Side-chain replacements in an antibody against beta-microseminoprotein

The surface covered by this antibody Fv was a patch of beta strands and loops on eel beta-microseminoprotein. It offered exposed backbone, a pair of methionines and a mixture of charged side chains. Every structure and every effect on binding described here came from computation, not from an experiment.

The target: MGALAGATHCQDIVDKTWHAIGSTWRNSACQDCSCNGCCDGFSTPVSIPDDCMMEFDSKQCEYNVFKKADHTQSCVVLSAVGK

The starting antibody: VH: DVQLQESGPSLVKPSQTLSLTCSVTGDSITSDAWSWIRKFPGNRLEYMGFVSTSGKTRYNPSLKSRISITRDTSKNQYYLDLNSVTTEDTATYYCANETKYYWGQGTLVTVSA VL: DIVLTQSPATLSVTPGNSVSLSCRASQSVSKNLHWYQQKSHESPRLLIKYVSTLESGIPSRFSGSGSGTDFTLSINSVETEDFGMYFCQQTLSFPITFGGGTKLEIK

Modelled complex:
Amino acid sequence: MGALAGATHCQDIVDKTWHAIGSTWRNSACQDCSCNGCCDGFSTPVSIPDDCMMEFDSKQCEYNVFKKADHTQSCVVLSAVGK
Amino acid sequence: DVQLQESGPSLVKPSQTLSLTCSVTGDSITSDAWSWIRKFPGNRLEYMGFVSTSGKTRYNPSLKSRISITRDTSKNQYYLDLNSVTTEDTATYYCANETKYYWGQGTLVTVSA
Amino acid sequence: DIVLTQSPATLSVTPGNSVSLSCRASQSVSKNLHWYQQKSHESPRLLIKYVSTLESGIPSRFSGSGSGTDFTLSINSVETEDFGMYFCQQTLSFPITFGGGTKLEIK
């Protein structure tokens, strides 16, 4: 976490953008941030069926979970962590 | 008993399109997803993308719009096209099926002026 | 992308001794970790799928263990035909990624 001398702004280290103290924003890593830190703005699956895989969608800031053999068929997420 | 065999040119000039064919025997290409994977000098492997049972494709974002994977179900073949190649695309190219982990023999493609 | 880091890069062993090969993931891959052997001028051969399930036709001296981010391939009593390259692969998250490999060679 970067900050200006005099504590009026801080820098998002992912995007190198400057933000006022007290503000909130979402960075290009899909994190929800303030000058106090960032956390993921998405849930991360930790268990999915063996015949499935997942892919992060950076536009929607979420994981899509789908069949390995047919990506048009979605899968149930068995468990997840995060937001 | 599934077998995969890559074919295509072994030498491609920079800025051209690298085009490869994978011939599949022992299974229908509509019964699985089929992928392309390449191995660079120095043993680094890169998953390039696949065509699914429905015919839809997904590509490694590292290749952006340079990659196209297509298939011809009547010939039981699927194809790789990689556009605008550079010497950094020199690698051994493998075809593979997604769910059973069978790989082809591999074909070395050198990109050189 | 999930980075898989294999260590050591090269492992020298006298046949008859046992070895362990490491694969670490930059984030959890759950059980979606597979091991391949690749000998010179051959395609990769699947040894172990889903961490610990031995592929049909693979000798029982090969075994796998681990979970989450830390995985191990073990070869009990290495035989001369075991020398070659070993790769780990994760299939949880697209794009599928591979480790940099461990070369197993005769001491």

Numbering runs sequentially along each chain. Antibody residues carry the label VH or VL, and unlabelled residues belong to the target. At the outset, CDR-H2 lay against the target loop from Ala69 to His71, while CDR-L3 ran along the strand from Met53 to Glu55. Each variant was made from the best design so far, which we will call the reference.

We begin with VH Ser54Ile, at a CDR-H2 serine that hydrogen-bonded to Asp70. Against the target, this form was predicted to perform worse than the reference. No reliable pose emerged, but isoleucine has no hydroxyl to offer a carboxylate, which may explain the loss.

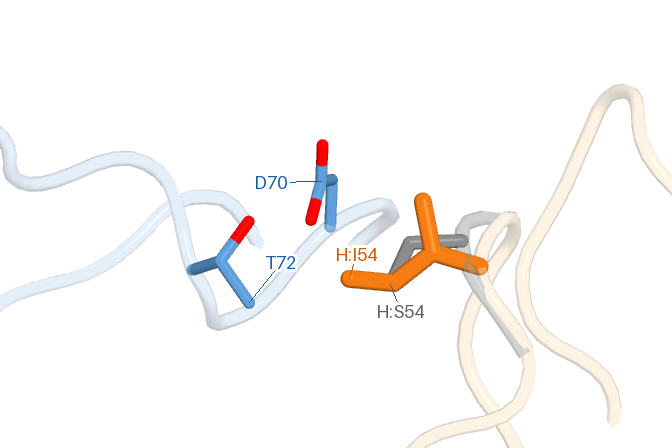
VH Ser54Ile near Asp70 and Thr72, with the old side chain gray, the new one orange and target residues blue. In every panel, a dashed line is a polar contact in that particular model; the text goes by what most predictions agree on, which may be fewer bonds.

VL Asn32Arg + Thr91Val changed two neighbours of Lys68: the asparagine grazed it, and the threonine hydrogen-bonded to it. The computed verdict was reduced binding. The new contacts were uncertain. Removing a polar partner from the lysine while adding positive charge nearby was plausibly unfavorable, though neither replacement was tested alone.

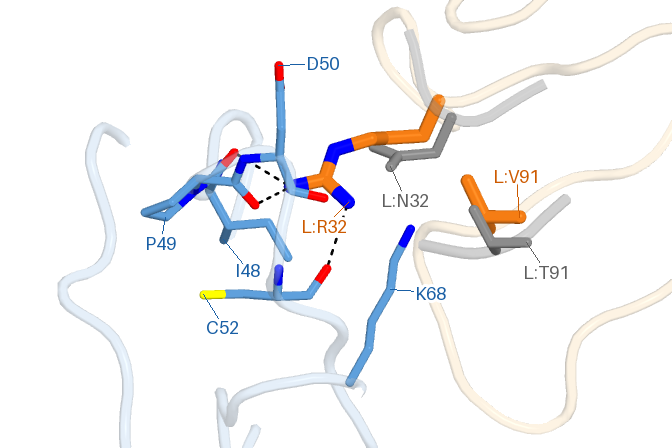
VL Asn32Arg + Thr91Val with target Ile48, Asp50 and Lys68.

VH Thr53Phe replaced a CDR-H2 threonine that rested against Ala69 and hydrogen-bonded to its backbone. Next to the reference, this variant was expected to bind worse. It could not be placed with confidence; perhaps a large ring did not suit so close an approach to the loop.

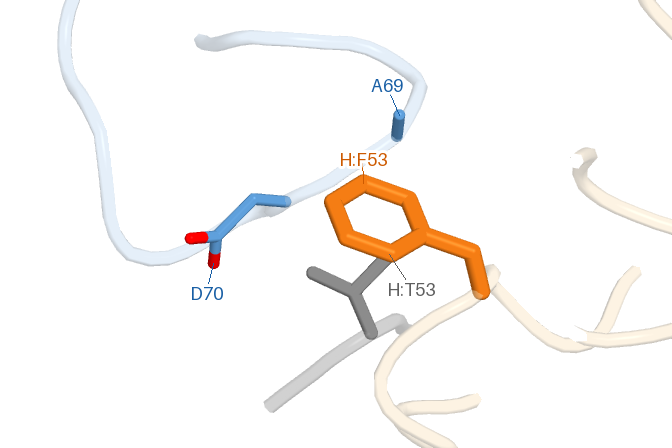
VH Thr53Phe beside target Ala69 and Asp70.

VH Arg58Ile altered a well-connected CDR-H2 residue. The arginine formed a salt bridge with Glu55, hydrogen-bonded to His71, and lay against both of them and Phe66. The isoleucine form performed worse in the prediction. Its pose was unresolved, but a short hydrocarbon could supply neither polar interaction.

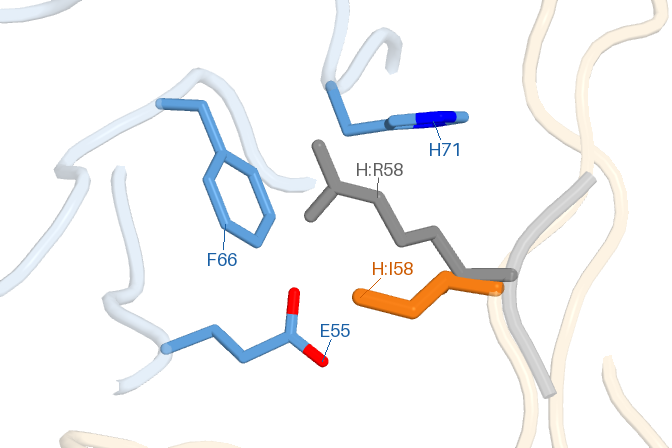
VH Arg58Ile with target Glu55, Phe66 and His71.

VH Lys56Tyr + Arg58Tyr exchanged that same arginine along with a nearby lysine that only brushed Thr72. The verdict was greatly reduced predicted binding. Again there was no trustworthy structure. Losing the charge facing Glu55 probably mattered, and two bulky rings may have added to the cost.

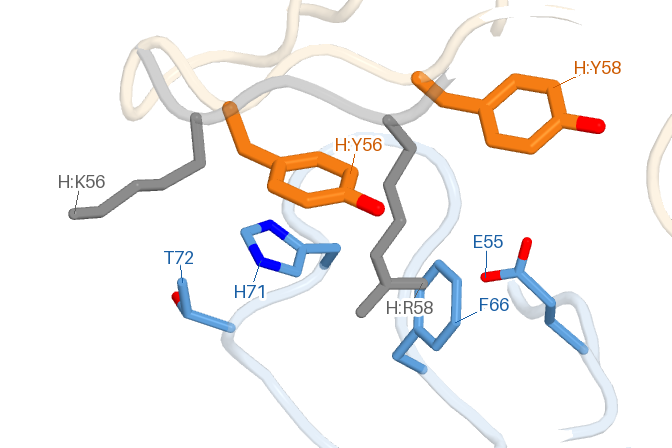
VH Lys56Tyr + Arg58Tyr with target Glu55, Phe66, His71 and Thr72.

VH Asp32Glu lengthened a CDR-H1 side chain that scarcely reached Ala69. This variant was modelled to bind about as well as the reference, and was not kept. The glutamate found no lasting partner, although VH Thr99 gained contact with Lys68. The position appeared to be peripheral.

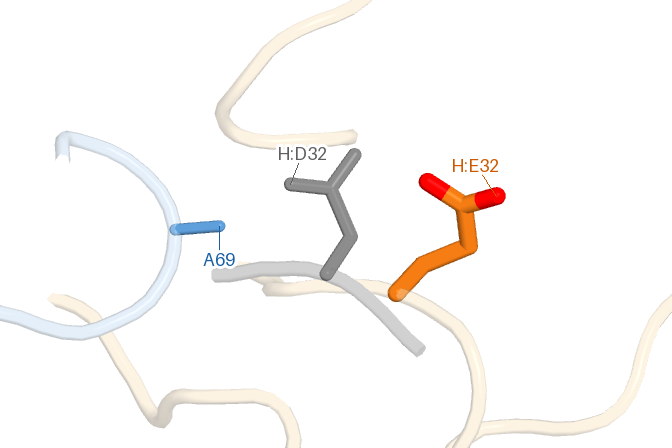
VH Asp32Glu near target Ala69.

VL Ser30Tyr put a ring in CDR-L1, where the serine lightly touched Val46. Against the target, this form was predicted to do worse, so the starting design remained the reference. With no dependable pose, we can only suspect that a small polar residue suited this edge better.

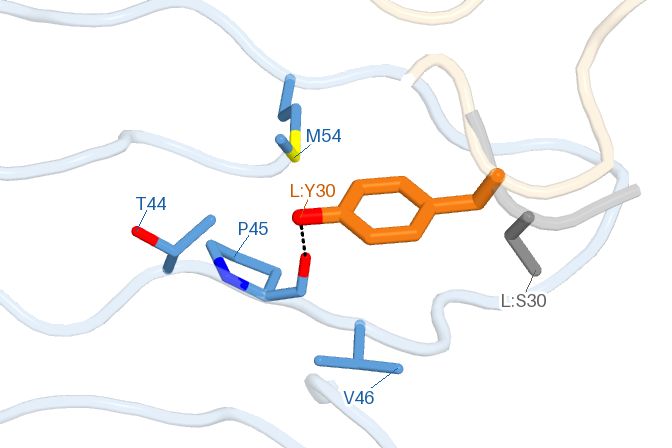
VL Ser30Tyr with target Thr44, Pro45, Val46 and Met54.

VL Asn32Lys + Thr91Asp returned to the asparagine that grazed Lys68 and the threonine that hydrogen-bonded to it. The computed verdict was greatly improved binding, and this variant became the reference. VL Asp91 now lay against Lys68 and formed a salt bridge with it. VL Lys32 packed against Ile48 and Asp50 and hydrogen-bonded to the backbone of Pro49, Asp50 and Cys52.

A lysine's compact ammonium group can sit among several backbone carbonyls, and the aspartate may have offset its closeness to the equally positive Lys68. The earlier arginine and valine offered no such compensation. Still, the credit belongs to the pair, and other contacts shifted too. VH Tyr101 replaced VL Tyr50 as a hydrogen-bond partner of Lys68, for example, and VL Phe94 lost its backbone bond to Met54.

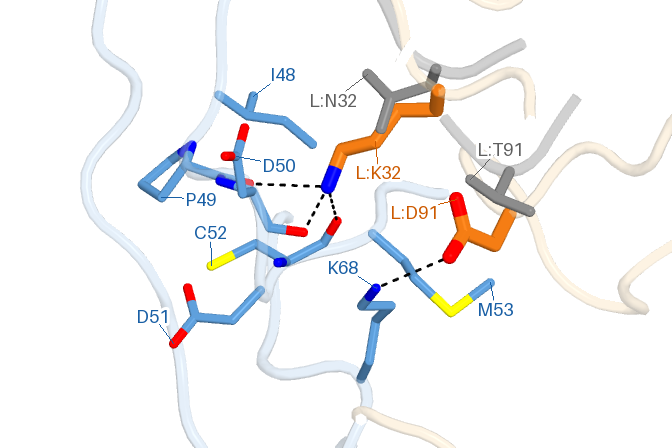
VL Asn32Lys + Thr91Asp with target Ile48, Pro49, Asp50, Cys52 and Lys68.

VH Glu98Gln + VL Leu92Phe involved both CDR3 loops. The glutamate had only marginal contact with Lys68, while the leucine rested on Met54 and shared a backbone hydrogen bond with it. Next to the reference, this variant was predicted to bind better, and both replacements were carried forward. The glutamine hydrogen-bonded to the backbone of Lys68. The phenylalanine kept the Met54 contacts and also reached Ile48, and VL Tyr50 regained its bond to Lys68. An amide can donate a hydrogen bond where a carboxylate cannot, and a ring can cover more nonpolar surface, so either change could have helped.

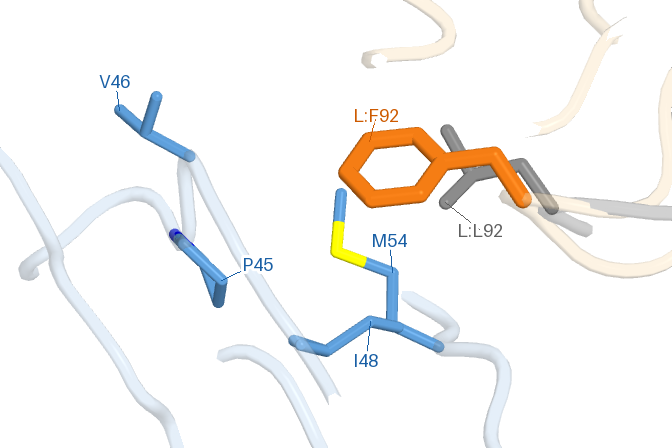
VL Leu92Phe with target Pro45, Val46, Ile48 and Met54.

VH Thr99Asn + VL Phe94Ile stayed in those loops. The threonine touched Ala69; the phenylalanine touched Met53, Glu55 and His71, and its backbone was again bonded to Met54. This form performed on a par with the reference in the prediction, and was set aside. The asparagine leaned on Lys68, while the isoleucine traded His71 for Phe66 and preserved the strand contacts. Those may have mattered more than the ring itself.

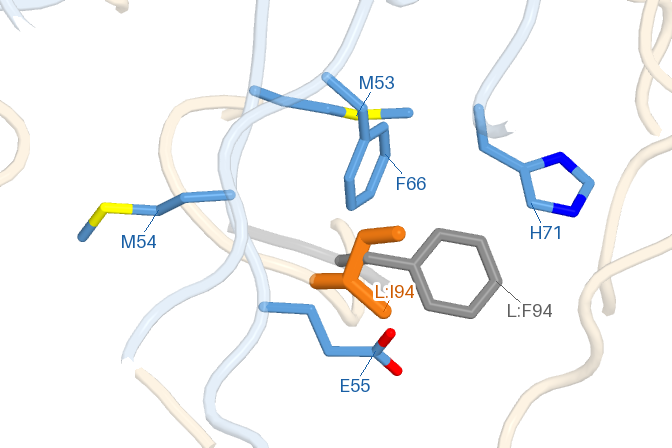
VL Phe94Ile with target Met53, Glu55, Phe66 and His71.

VL Ser30Val revisited the CDR-L1 serine, which by now hydrogen-bonded to the backbone of Val46. The verdict was reduced predicted binding. Valine touched Val46 without that bond. VL Phe94 also lost its hold on Met53 and Met54, although VL Ser93 gained a bond to the Met54 backbone. Together with the tyrosine result, this suggested a preference for a small hydroxyl-bearing residue.

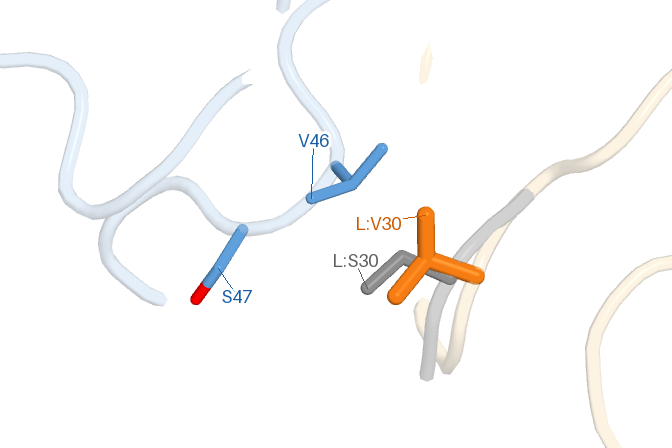
VL Ser30Val beside target Val46 and Ser47.

VH Asp32Leu + VL Phe92Met changed the aspartate on the fringe of Ala69 and the ring covering Ile48 and Met54. This variant was expected to bind about equally well, and the reference stood. The leucine made no stable contact, while methionine reproduced those of the phenylalanine, suggesting that aromaticity was dispensable there. Some VH contacts disappeared, including the bond from VH Gln98 to Lys68, at no evident net cost.

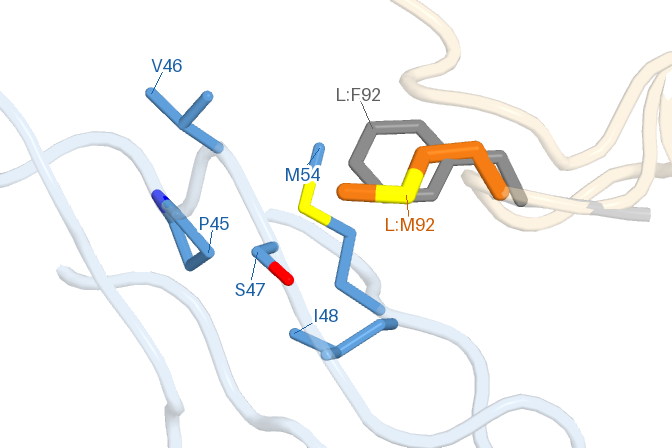
VL Phe92Met with target Pro45, Val46, Ile48 and Met54.

VH Ser54Tyr + VL Asp91Trp replaced the serine bonded to Asp70 and the aspartate paired with Lys68. Against the target, this form was predicted to perform far worse. The complex could not be modelled reliably. Losing the salt bridge and crowding two polar sites were likely causes, but their shares could not be separated.

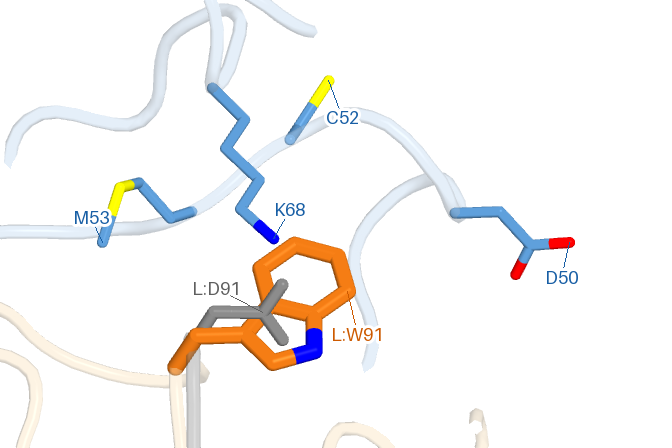
VL Asp91Trp with target Asp50, Cys52, Met53 and Lys68.

VL Ser93Leu changed a CDR-L3 serine that only skimmed Met53 and Met54. The computed verdict was improved binding, and this variant became the reference. Leucine settled against Met54, Glu55 and Tyr63, probably burying surface that serine had left open. Contacts around His71 also rearranged: VH Ser52 and the backbone of VH Thr57 gained hydrogen bonds to it, while VH Arg58 lost its own.

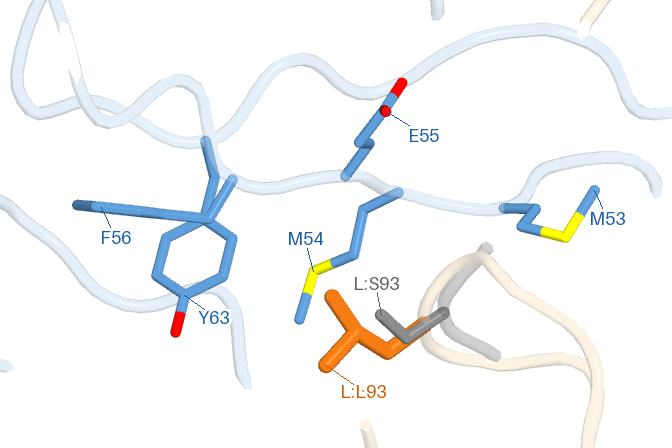
VL Ser93Leu with target Met53, Met54, Glu55 and Tyr63.

VH Arg58Asp reversed the charge of the arginine, which still paired with Glu55 and lay against His71. Next to the reference, this variant was predicted to bind worse. The antibody adopted a different pose, with the aspartate against Leu78. Repulsion from Glu55 may have contributed, and, as with isoleucine and tyrosine, the salt bridge could no longer form.

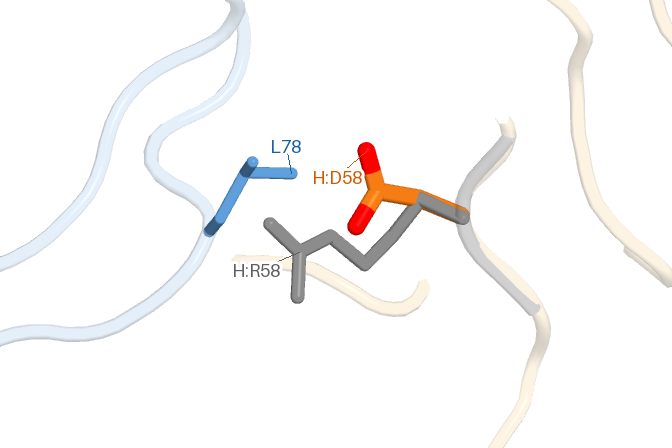
VH Arg58Asp near target Leu78, with the old binder laid onto the new pose.

The best design overall therefore carried VH Glu98Gln together with VL Asn32Lys + Thr91Asp + Leu92Phe + Ser93Leu. It was predicted to bind far better than the starting antibody, and its interface was modelled with confidence.

Its sequence: VH: DVQLQESGPSLVKPSQTLSLTCSVTGDSITSDAWSWIRKFPGNRLEYMGFVSTSGKTRYNPSLKSRISITRDTSKNQYYLDLNSVTTEDTATYYCANQTKYYWGQGTLVTVSA VL: DIVLTQSPATLSVTPGNSVSLSCRASQSVSKKLHWYQQKSHESPRLLIKYVSTLESGIPSRFSGSGSGTDFTLSINSVETEDFGMYFCQQDFLFPITFGGGTKLEIK

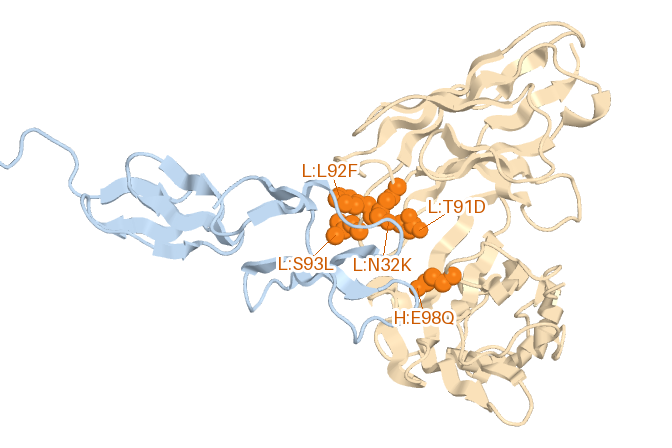
The whole final complex, with the target pale blue, the binder pale orange and side chains that differ from the start as orange spheres.

So what did this target want from a binder? Around Lys68 and the loop containing Asp50, the predictions favored an aspartate at VL 91 paired with a lysine at VL 32. Along the Met53 to Glu55 strand, they favored backbone hydrogen bonds and hydrophobic side chains at VL 92, 93 and 94, with no apparent need for rings. They also favored small hydroxyl-bearing residues at VH 53 and 54, facing Ala69 and Asp70, a serine at VL 30 facing Val46, and an arginine at VH 58 facing Glu55. Glutamine at VH 98 may have helped, whereas VH 32 seemed to matter little.

The changes to avoid, by the same predictions, were removing the positive charge opposite Glu55 and putting bulky or nonpolar side chains where small polar ones already made hydrogen bonds or a salt bridge.